# A minibinder for a DUF952 protein

The starting design is a 91-residue helical minibinder set against a DUF952 domain-containing protein from Gammaproteobacteria.

Target: MRGCVLLSFLLSTASLAGTTLYHIVSEQELATLTKDNVYTPLNFAKEGYIHFSKLSLIHYYANELYKGESAKKLFLLKVTFSDDDINLKWIGDNPDYYIGLDLSMVEQKTQFIKDQNNQWILPEQGL

Starting binder: MSERARELIRRIYEYYLEMSDPKAKEFKRRAIEELELDQEHPAHVLLQMISRAGTAPGGASFLESYLDRKEEEVGKISEEELERILKIAKE

Co-folded model of the target and the binder:
């Protein structure tokens, strides 16, 4: 009786929601490099993809790549990619997205703030 | 990781920064193809980090920080491999 029940559960557990990844962008870049709701970063023409990151690396990337950028407003874009999205490719632990980012895919946009040590941090609710 | 390997990586980064968009795409394609770099290869990861370093004003500092933080992994890349990548970057 009922090997169908086991197969159904296995198929259900294989249907994962996706992988949540993050992109750091300045207010100016987002405003000037978005056309018809599709964002491509400044270096997209040079590289052919958008760099994304795991959450655990975001503070490191923000503070290393935007060191000394006290006048810029930086935002964190949160996107959950379907497991079958063929445009997402991984080089080691480094995910890259190979087409323009439709901003409707952005679940959350959170502004970085500066702490007393001039470090980029995220407010608690933006995590 | 040797002092020479670190200098070779800095030179690759310097050439990368000056590349036109089509040259940078061709450079990465050639390096990946000619050295047979799979998605997990330390040299492939390094090229990814050079690319990320090139996107932002803190890129040179970021690259040095990456080399310090990932010294063991980057150290798996031979000087010969780095010299081949640099040769491709110069062409």
């Amino acid at each position: 009786m009922r090997g169908c029940v086991l197969l159904s559960f296995l198929l259900s557990t294989a249907s994962l929601a996706g992988t949540t990844l993050y992109h750091i962008v300045s207010e100016q870049e987002l405003a000037t490099l978005t056309k018809d709701n599709v964002y491509t970063p400044l270096n997209f023409a040079k590289e052919g993809y958008i760099h994304f990151s795991k959450l655990s690396l975001i503070h490191y990337y923000a503070n290393e790549l935007y060191k000394g950028e006290s006048a810029k407003k930086l935002f964190l874009l949160k996107v959950t990619f379907s497991d079958d999205d063929i445009n997402l490719k991984w080089i080691g632990d480094n995910p890259d997205y190979y087409i323009g980012l439709d901003l409707s895919m952005v679940e959350q946009k959170t502004q970085f703030i500066k702490d007393q040590n001039n470090q980029w941090i995220l407010p608690e609710q933006g995590l | 990781m040797s002092e020479r390997a670190r200098e070779l990586i800095r030179r690759i980064y310097e050439y990368y920064l000056e590349m036109s968009d089509p040259k940078a795409k061709e450079f990465k394609r050639r390096a990946i193809e000619e050295l047979e770099l799979d998605q997990e290869h330390p040299a492939h990861v390094l090229l990814q980090m050079i690319s990320r370093a090139g996107t932002a004003p803190g890129g040179a500092s970021f690259l040095e920080s990456y080399l310090d933080r990932k010294e063991e992994e980057v150290g798996k890349i031979s000087e010969e491999e780095l010299e081949r990548i640099l040769k491709i970057a110069k062409e």

The binder's helices 1 and 2 gather around target Lys46. Helix 3 runs from target Ile91 past Tyr49 to Leu65, and helix 4 lies against target Tyr60 and Tyr61. All structures and outcomes here are computed, with no experimental check.

Each mutant is made from, and compared with, the incumbent, the best design so far. Mutations are always in the binder, and target residues are marked as such.

## Helix 3 and its neighbours

What do Gln48Arg, Pro57Phe and Phe62Tyr do together? Gln48 hydrogen-bonds to target Tyr49 and Asp96, Pro57 meets target Glu69, and Phe62 rests on target Tyr60, Tyr61, Glu64 and Leu65.

Result: The mutant underperforms badly in silico and cannot be placed reliably. Three larger side chains may crowd the interface, but none can be singled out.

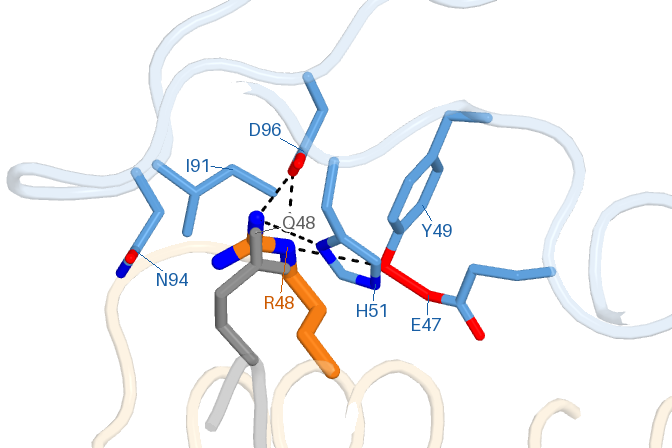
Gln48Arg near target Tyr49, Ile91 and Asp96, with the old side chain gray, the new one orange and target residues blue. These views use one predicted model apiece and draw its polar contacts as dashes; the description keeps to bonds found in a majority of the models.

How does Gly58Ser fare? Gly58 shares a backbone hydrogen bond with target Leu65.

Result: It matches the incumbent in silico and is not kept. Ser58 only grazes target Glu64, Leu65 and Lys67, while Arg52 gains a bond to target Tyr61, perhaps offsetting the lost backbone bond.

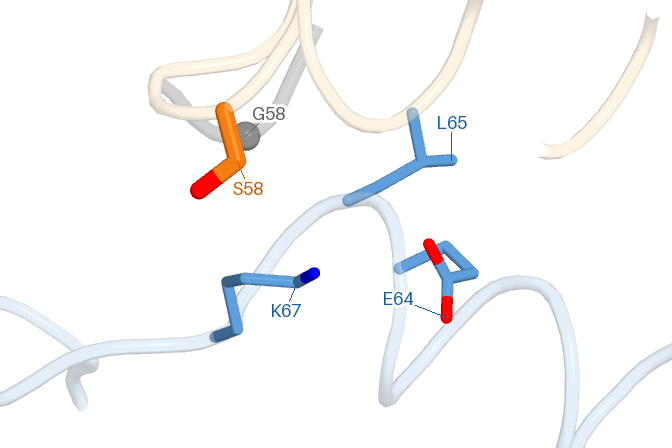
Gly58Ser beside target Glu64, Leu65 and Lys67.

What about Val45Glu? Val45 leans on target Ile91.

Result: The mutant underperforms in silico. Glu45 hydrogen-bonds to target Asn94, but the Ile91 contact goes, as do bonds from Ser51 and Arg52. A nonpolar partner probably suits that isoleucine better.

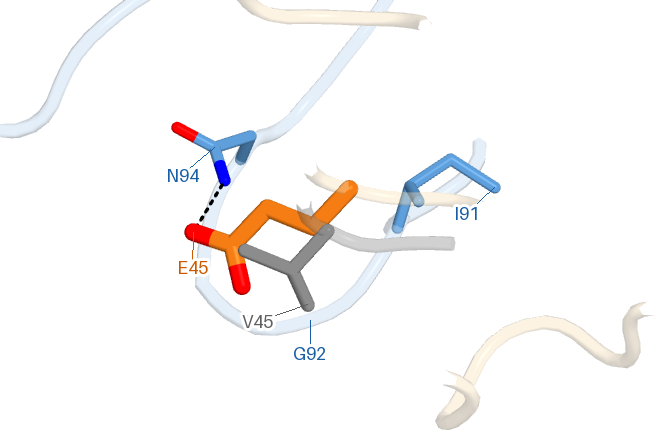
Val45Glu near target Ile91, Gly92 and Asn94.

What follows from Lys28Met, Glu40Asn and Phe62Met? Lys28 brushes target Glu47 and Tyr49, Glu40 brushes target Gly92, and Phe62 covers the patch around target Tyr61.

Result: In silico it is a draw, and the incumbent stays. Met62 keeps target Tyr60, Glu64 and Leu65, while Met49 picks up Tyr61, suggesting that methionine can partly replace the ring.

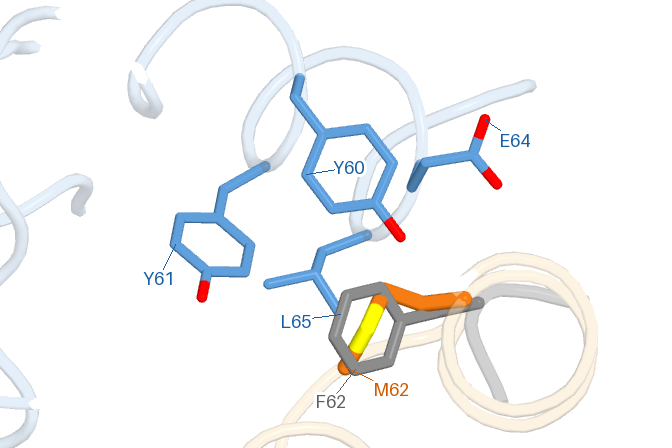
Phe62Met against target Tyr60, Tyr61, Glu64 and Leu65.

## The loops and the Lys46 side

How do Tyr16Asn, Ala24Trp and Pro57Tyr combine? Tyr16 and Ala24 flank target Lys46, and Pro57 touches target Glu69.

Result: This mutant underperforms by a wide margin in silico. Asn16 retains only a backbone bond to Lys46, Trp24 still touches that lysine, and Tyr57 finds no lasting partner. Lost packing may contribute at either end.

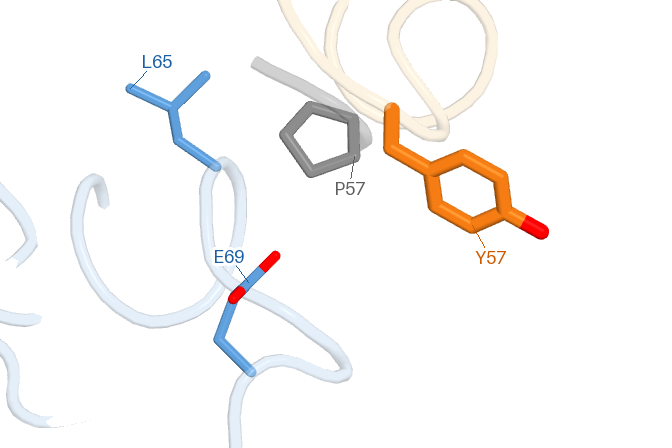
Pro57Tyr near target Leu65 and Glu69.

What does Pro57Leu do alone? The proline sits in the loop after helix 3, against target Glu69.

Result: It underperforms in silico. Leu57 makes only glancing contacts, and Gly58 loses its backbone bond to target Leu65. Proline's rigid ring may hold this loop in shape.

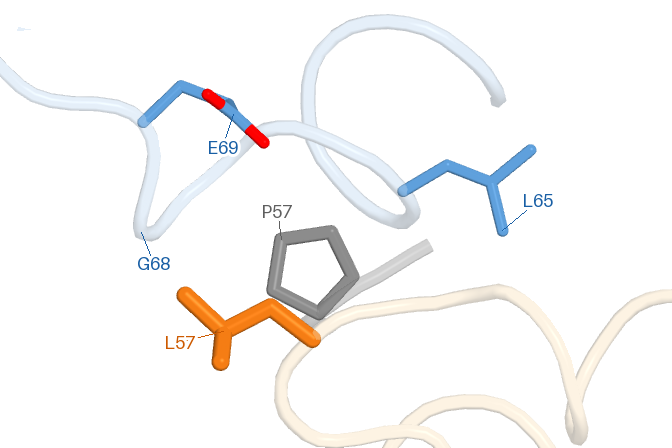
Pro57Leu near target Leu65, Gly68 and Glu69.

What happens with Lys28Arg, Gln48Met and Arg52Met? Lys28 is marginal, Gln48 bonds to target Tyr49 and Asp96, and Arg52 bonds to target Ser53 and the Phe52 backbone while touching His51, Tyr61 and Leu65.

Result: The combination underperforms in silico. The binder shifts, and Arg28 forms a salt bridge with target Asp96. Both methionines find packing partners, but their side chains cannot supply the former hydrogen bonds, a likely cost.

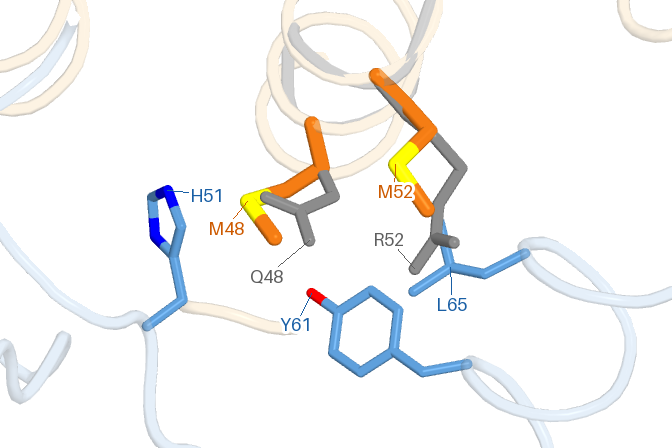
Gln48Met and Arg52Met near target His51, Tyr61 and Leu65, with the old binder laid onto the new pose.

And Asp21Asn, Glu40Thr and Pro57Ala? Asp21 touches target Ala45 and Lys46, Glu40 skims target Gly92, and Pro57 meets target Glu69.

Result: The mutant heavily underperforms in silico. Asn21 bonds to the Lys46 backbone, but Thr40 has no stable contact and Ala57 little more. Losing the proline, or the negative charge beside the lysine, could contribute.

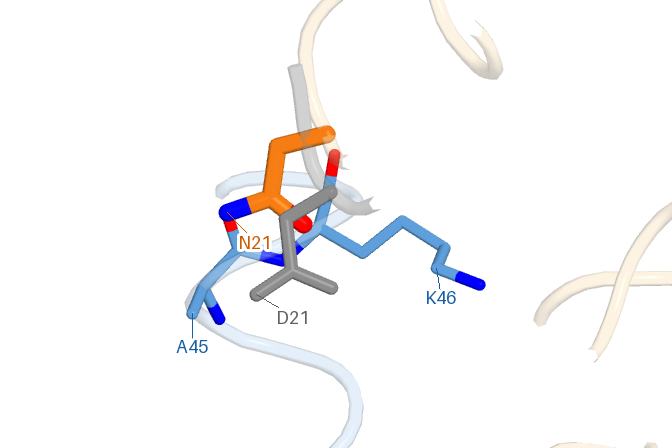
Asp21Asn beside target Ala45 and Lys46.

Where does Glu40Leu lead? Glu40, in the loop before helix 3, hardly reaches target Gly92.

Result: It underperforms severely in silico. The binder adopts another pose, with Leu40 against target Leu57 and Tyr60. An exposed nonpolar side chain may favor this competing arrangement.

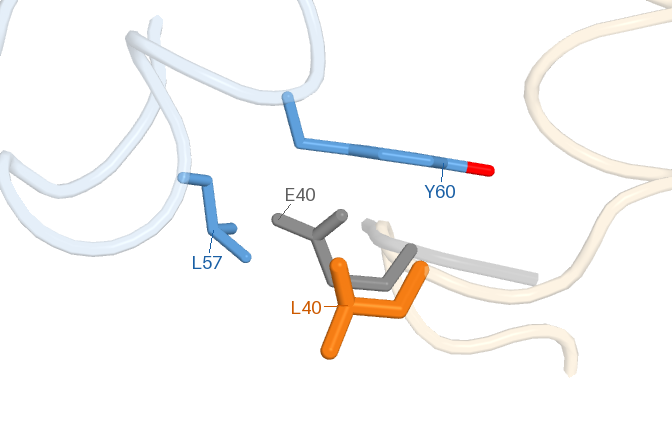
Glu40Leu near target Leu57 and Tyr60, with the old binder laid onto the new pose.

What about Glu40Asn alone? It replaces the same light contact with target Gly92.

Result: The mutant greatly underperforms in silico. Asn40 has no regular partner, and Val45 leaves target Ile91. Glutamate's charge may matter, but the contacts do not explain why this mutation was tolerated alongside Lys28Met and Phe62Met.

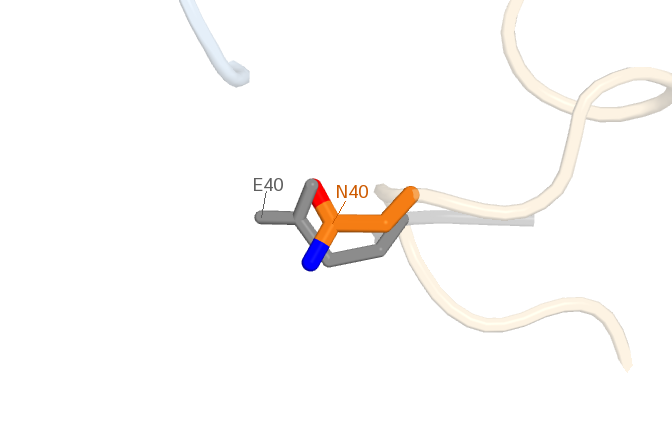
Glu40Asn, with the old binder laid onto the new pose and no target residue close enough to draw.

How do Gln48Ala, Met49Glu and Gly58Leu fare? Gln48 bonds to target Tyr49 and Asp96, Met49 touches target Asn94, and Gly58 bonds to target Leu65.

Result: In silico, they underperform by a long way. Glu49 bonds to Asn94 and Leu58 touches target Lys67, but the hydrogen bonds from positions 48 and 58 vanish, which probably outweighs those gains.

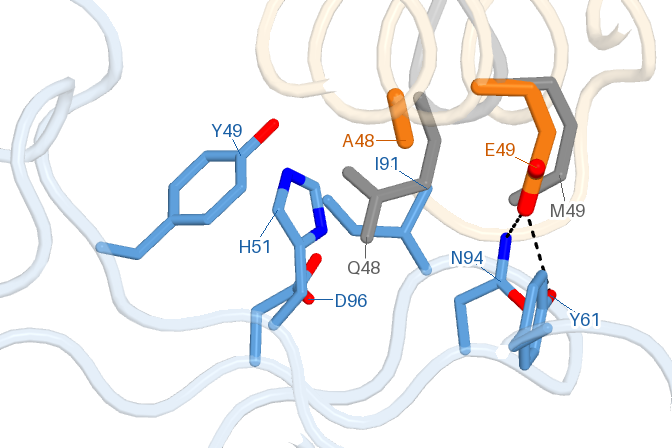
Gln48Ala and Met49Glu near target Tyr49, Ile91, Asn94 and Asp96.

What does Leu17Asp change? Leu17, in helix 1, just reaches target Lys46.

Result: The mutant ties in silico and is set aside. Asp17 remains peripheral and forms no salt bridge, so this side chain seems to matter little.

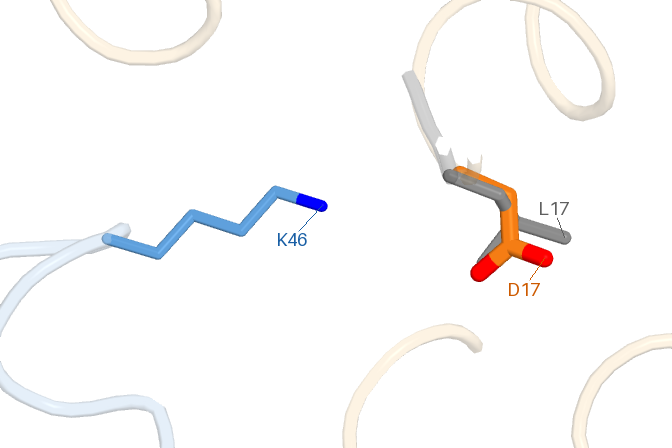
Leu17Asp near target Lys46.

## The central helix and its flanks

What is the effect of Arg52Val? Arg52 lies among target His51, Tyr61 and Leu65, bonding to target Phe52 and Ser53.

Result: It underperforms drastically in silico, and no dependable placement emerges. Valine has neither arginine's reach nor its hydrogen-bond donors, and both probably matter here.

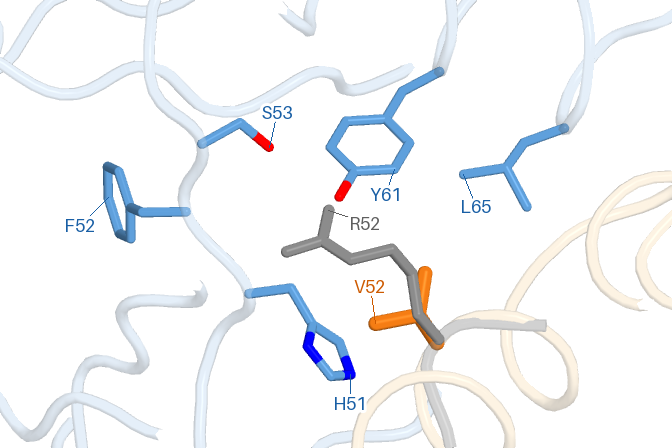
Arg52Val near target His51, Phe52, Ser53, Tyr61 and Leu65, with the mutant laid onto the earlier pose.

How does Thr55Ser compare? Thr55 ends helix 3 against target Asn43.

Result: The mutant outperforms in silico and becomes the incumbent. Ser55 keeps the same partner, so the contacts give no clear explanation. Dropping a methyl group may ease the fit.

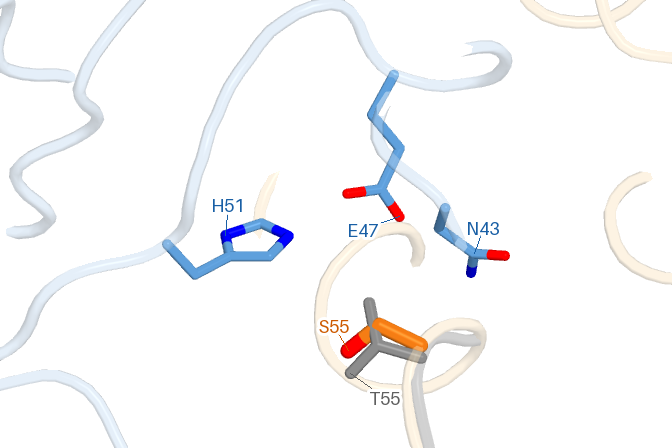
Thr55Ser near target Asn43, Glu47 and His51.

What comes of Leu17Asn, Met49Tyr and Arg69His? Leu17 lies near target Lys46, Met49 touches target Asn94, and Arg69 rests on target Tyr60.

Result: They underperform the Ser55 incumbent in silico. Tyr49 of the binder adds a bond to target Tyr61, but His69 scarcely reaches Tyr60 and Met19 loses its backbone bond to Lys46. Those losses may dominate.

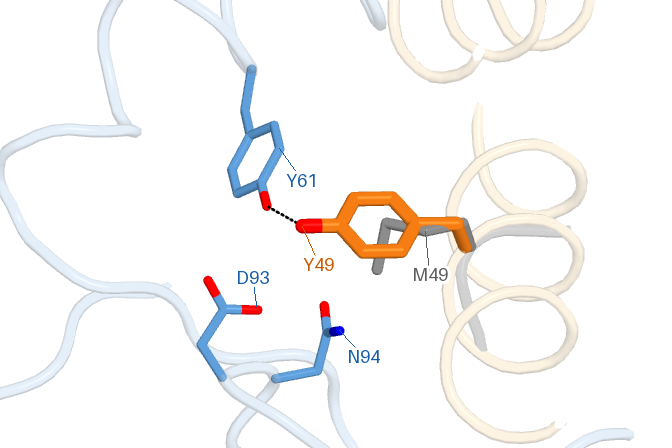
Met49Tyr near target Tyr61, Asp93 and Asn94.

What does Arg52Met do alone? Arg52 bonds to the target Phe52 backbone and touches target His51, Tyr61 and Leu65.

Result: It sharply underperforms in silico. The binder sits differently, and Met52 retains only Leu65. Together with the valine mutant, this suggests that length without a polar tip is insufficient.

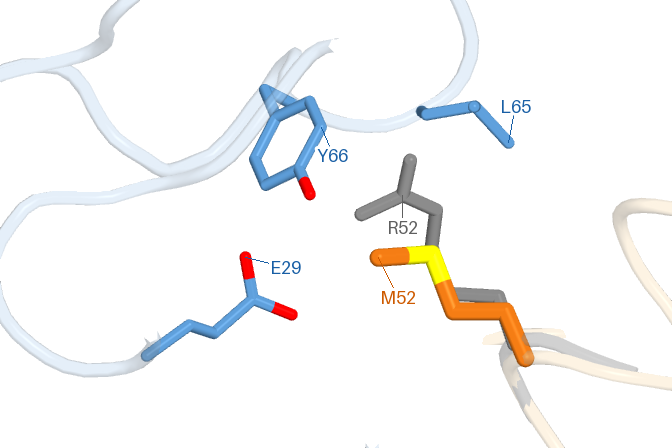
Arg52Met near target Glu29, Leu65 and Tyr66, with the old binder laid onto the new pose.

How about Lys25Leu, Lys28Gln and Gln39Asp? Lys25 bonds to the target Ala45 backbone and touches Lys46, Lys28 skirts target Lys46, Glu47 and Tyr49, and Gln39 meets target Ile91 and Gly92.

Result: The trio outperforms in silico and is carried forward. Leu25 lies against target Lys46 and Glu47, while Gln28 and Asp39 keep their predecessors' contacts. Less positive charge near Lys46 may help, though no mutation is isolated.

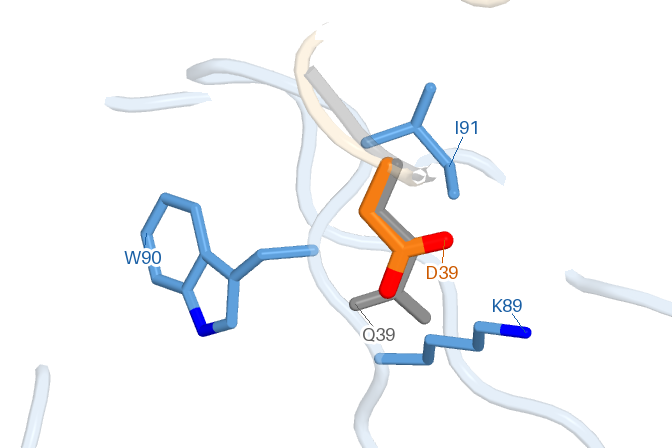
Gln39Asp beside target Lys89, Trp90 and Ile91.

What happens with Ala56Ile? Ala56, just after helix 3, touches target Leu65.

Result: The mutant underperforms by a large margin in silico. Ile56 keeps Leu65 and Arg52 gains bonds, but Leu17, Gln48 and Met49 lose hold of target Lys46, Tyr49 and Asn94, respectively. The added bulk may nudge the binder out of position.

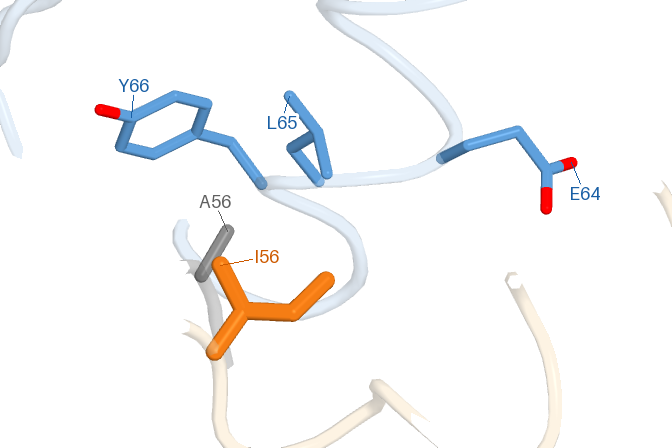
Ala56Ile near target Glu64, Leu65 and Tyr66.

## What the target wants

The best design carries Lys25Leu, Lys28Gln, Gln39Asp and Thr55Ser. It far outperforms the start in silico, and its interface is predicted with confidence.

Final binder: MSERARELIRRIYEYYLEMSDPKALEFQRRAIEELELDDEHPAHVLLQMISRAGSAPGGASFLESYLDRKEEEVGKISEEELERILKIAKE

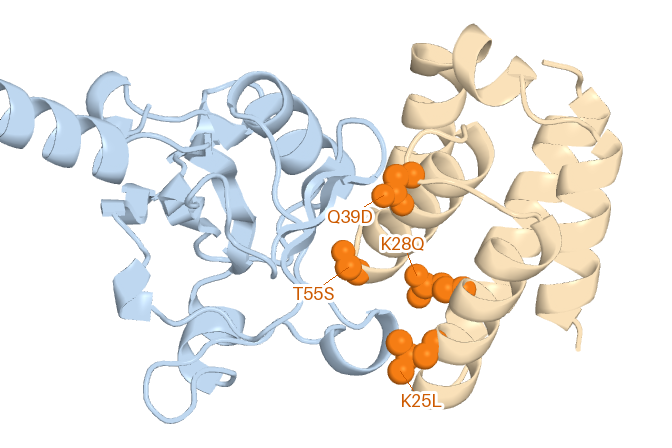
The final complex, with the target pale blue, the binder pale orange and the changed side chains as orange spheres.

The predictions favor arginine at binder position 52, where a long side chain can both lie against target His51, Tyr61 and Leu65 and bond to the Phe52 backbone. They also favor nonpolar Val45 against target Ile91, small Ser55 by target Asn43, and a compact Ala56–Pro57 loop near target Leu65. Glu40 is worth retaining despite its slight contact.

Evidence from combined mutations is less direct. It supports a hydrogen-bonding Gln48 by target Tyr49, a large nonpolar residue at 62 by target Tyr60 and Leu65, and Leu25, Gln28 and Asp39 as a set. Target Lys46 is held by binder backbone bonds and surrounding side chains.

The predictions disfavor nonpolar replacements at 40 or 52, glutamate at 45, bulk at 56 and losing the proline at 57. A new hydrogen bond or salt bridge is seldom worth displacing the contacts already in place.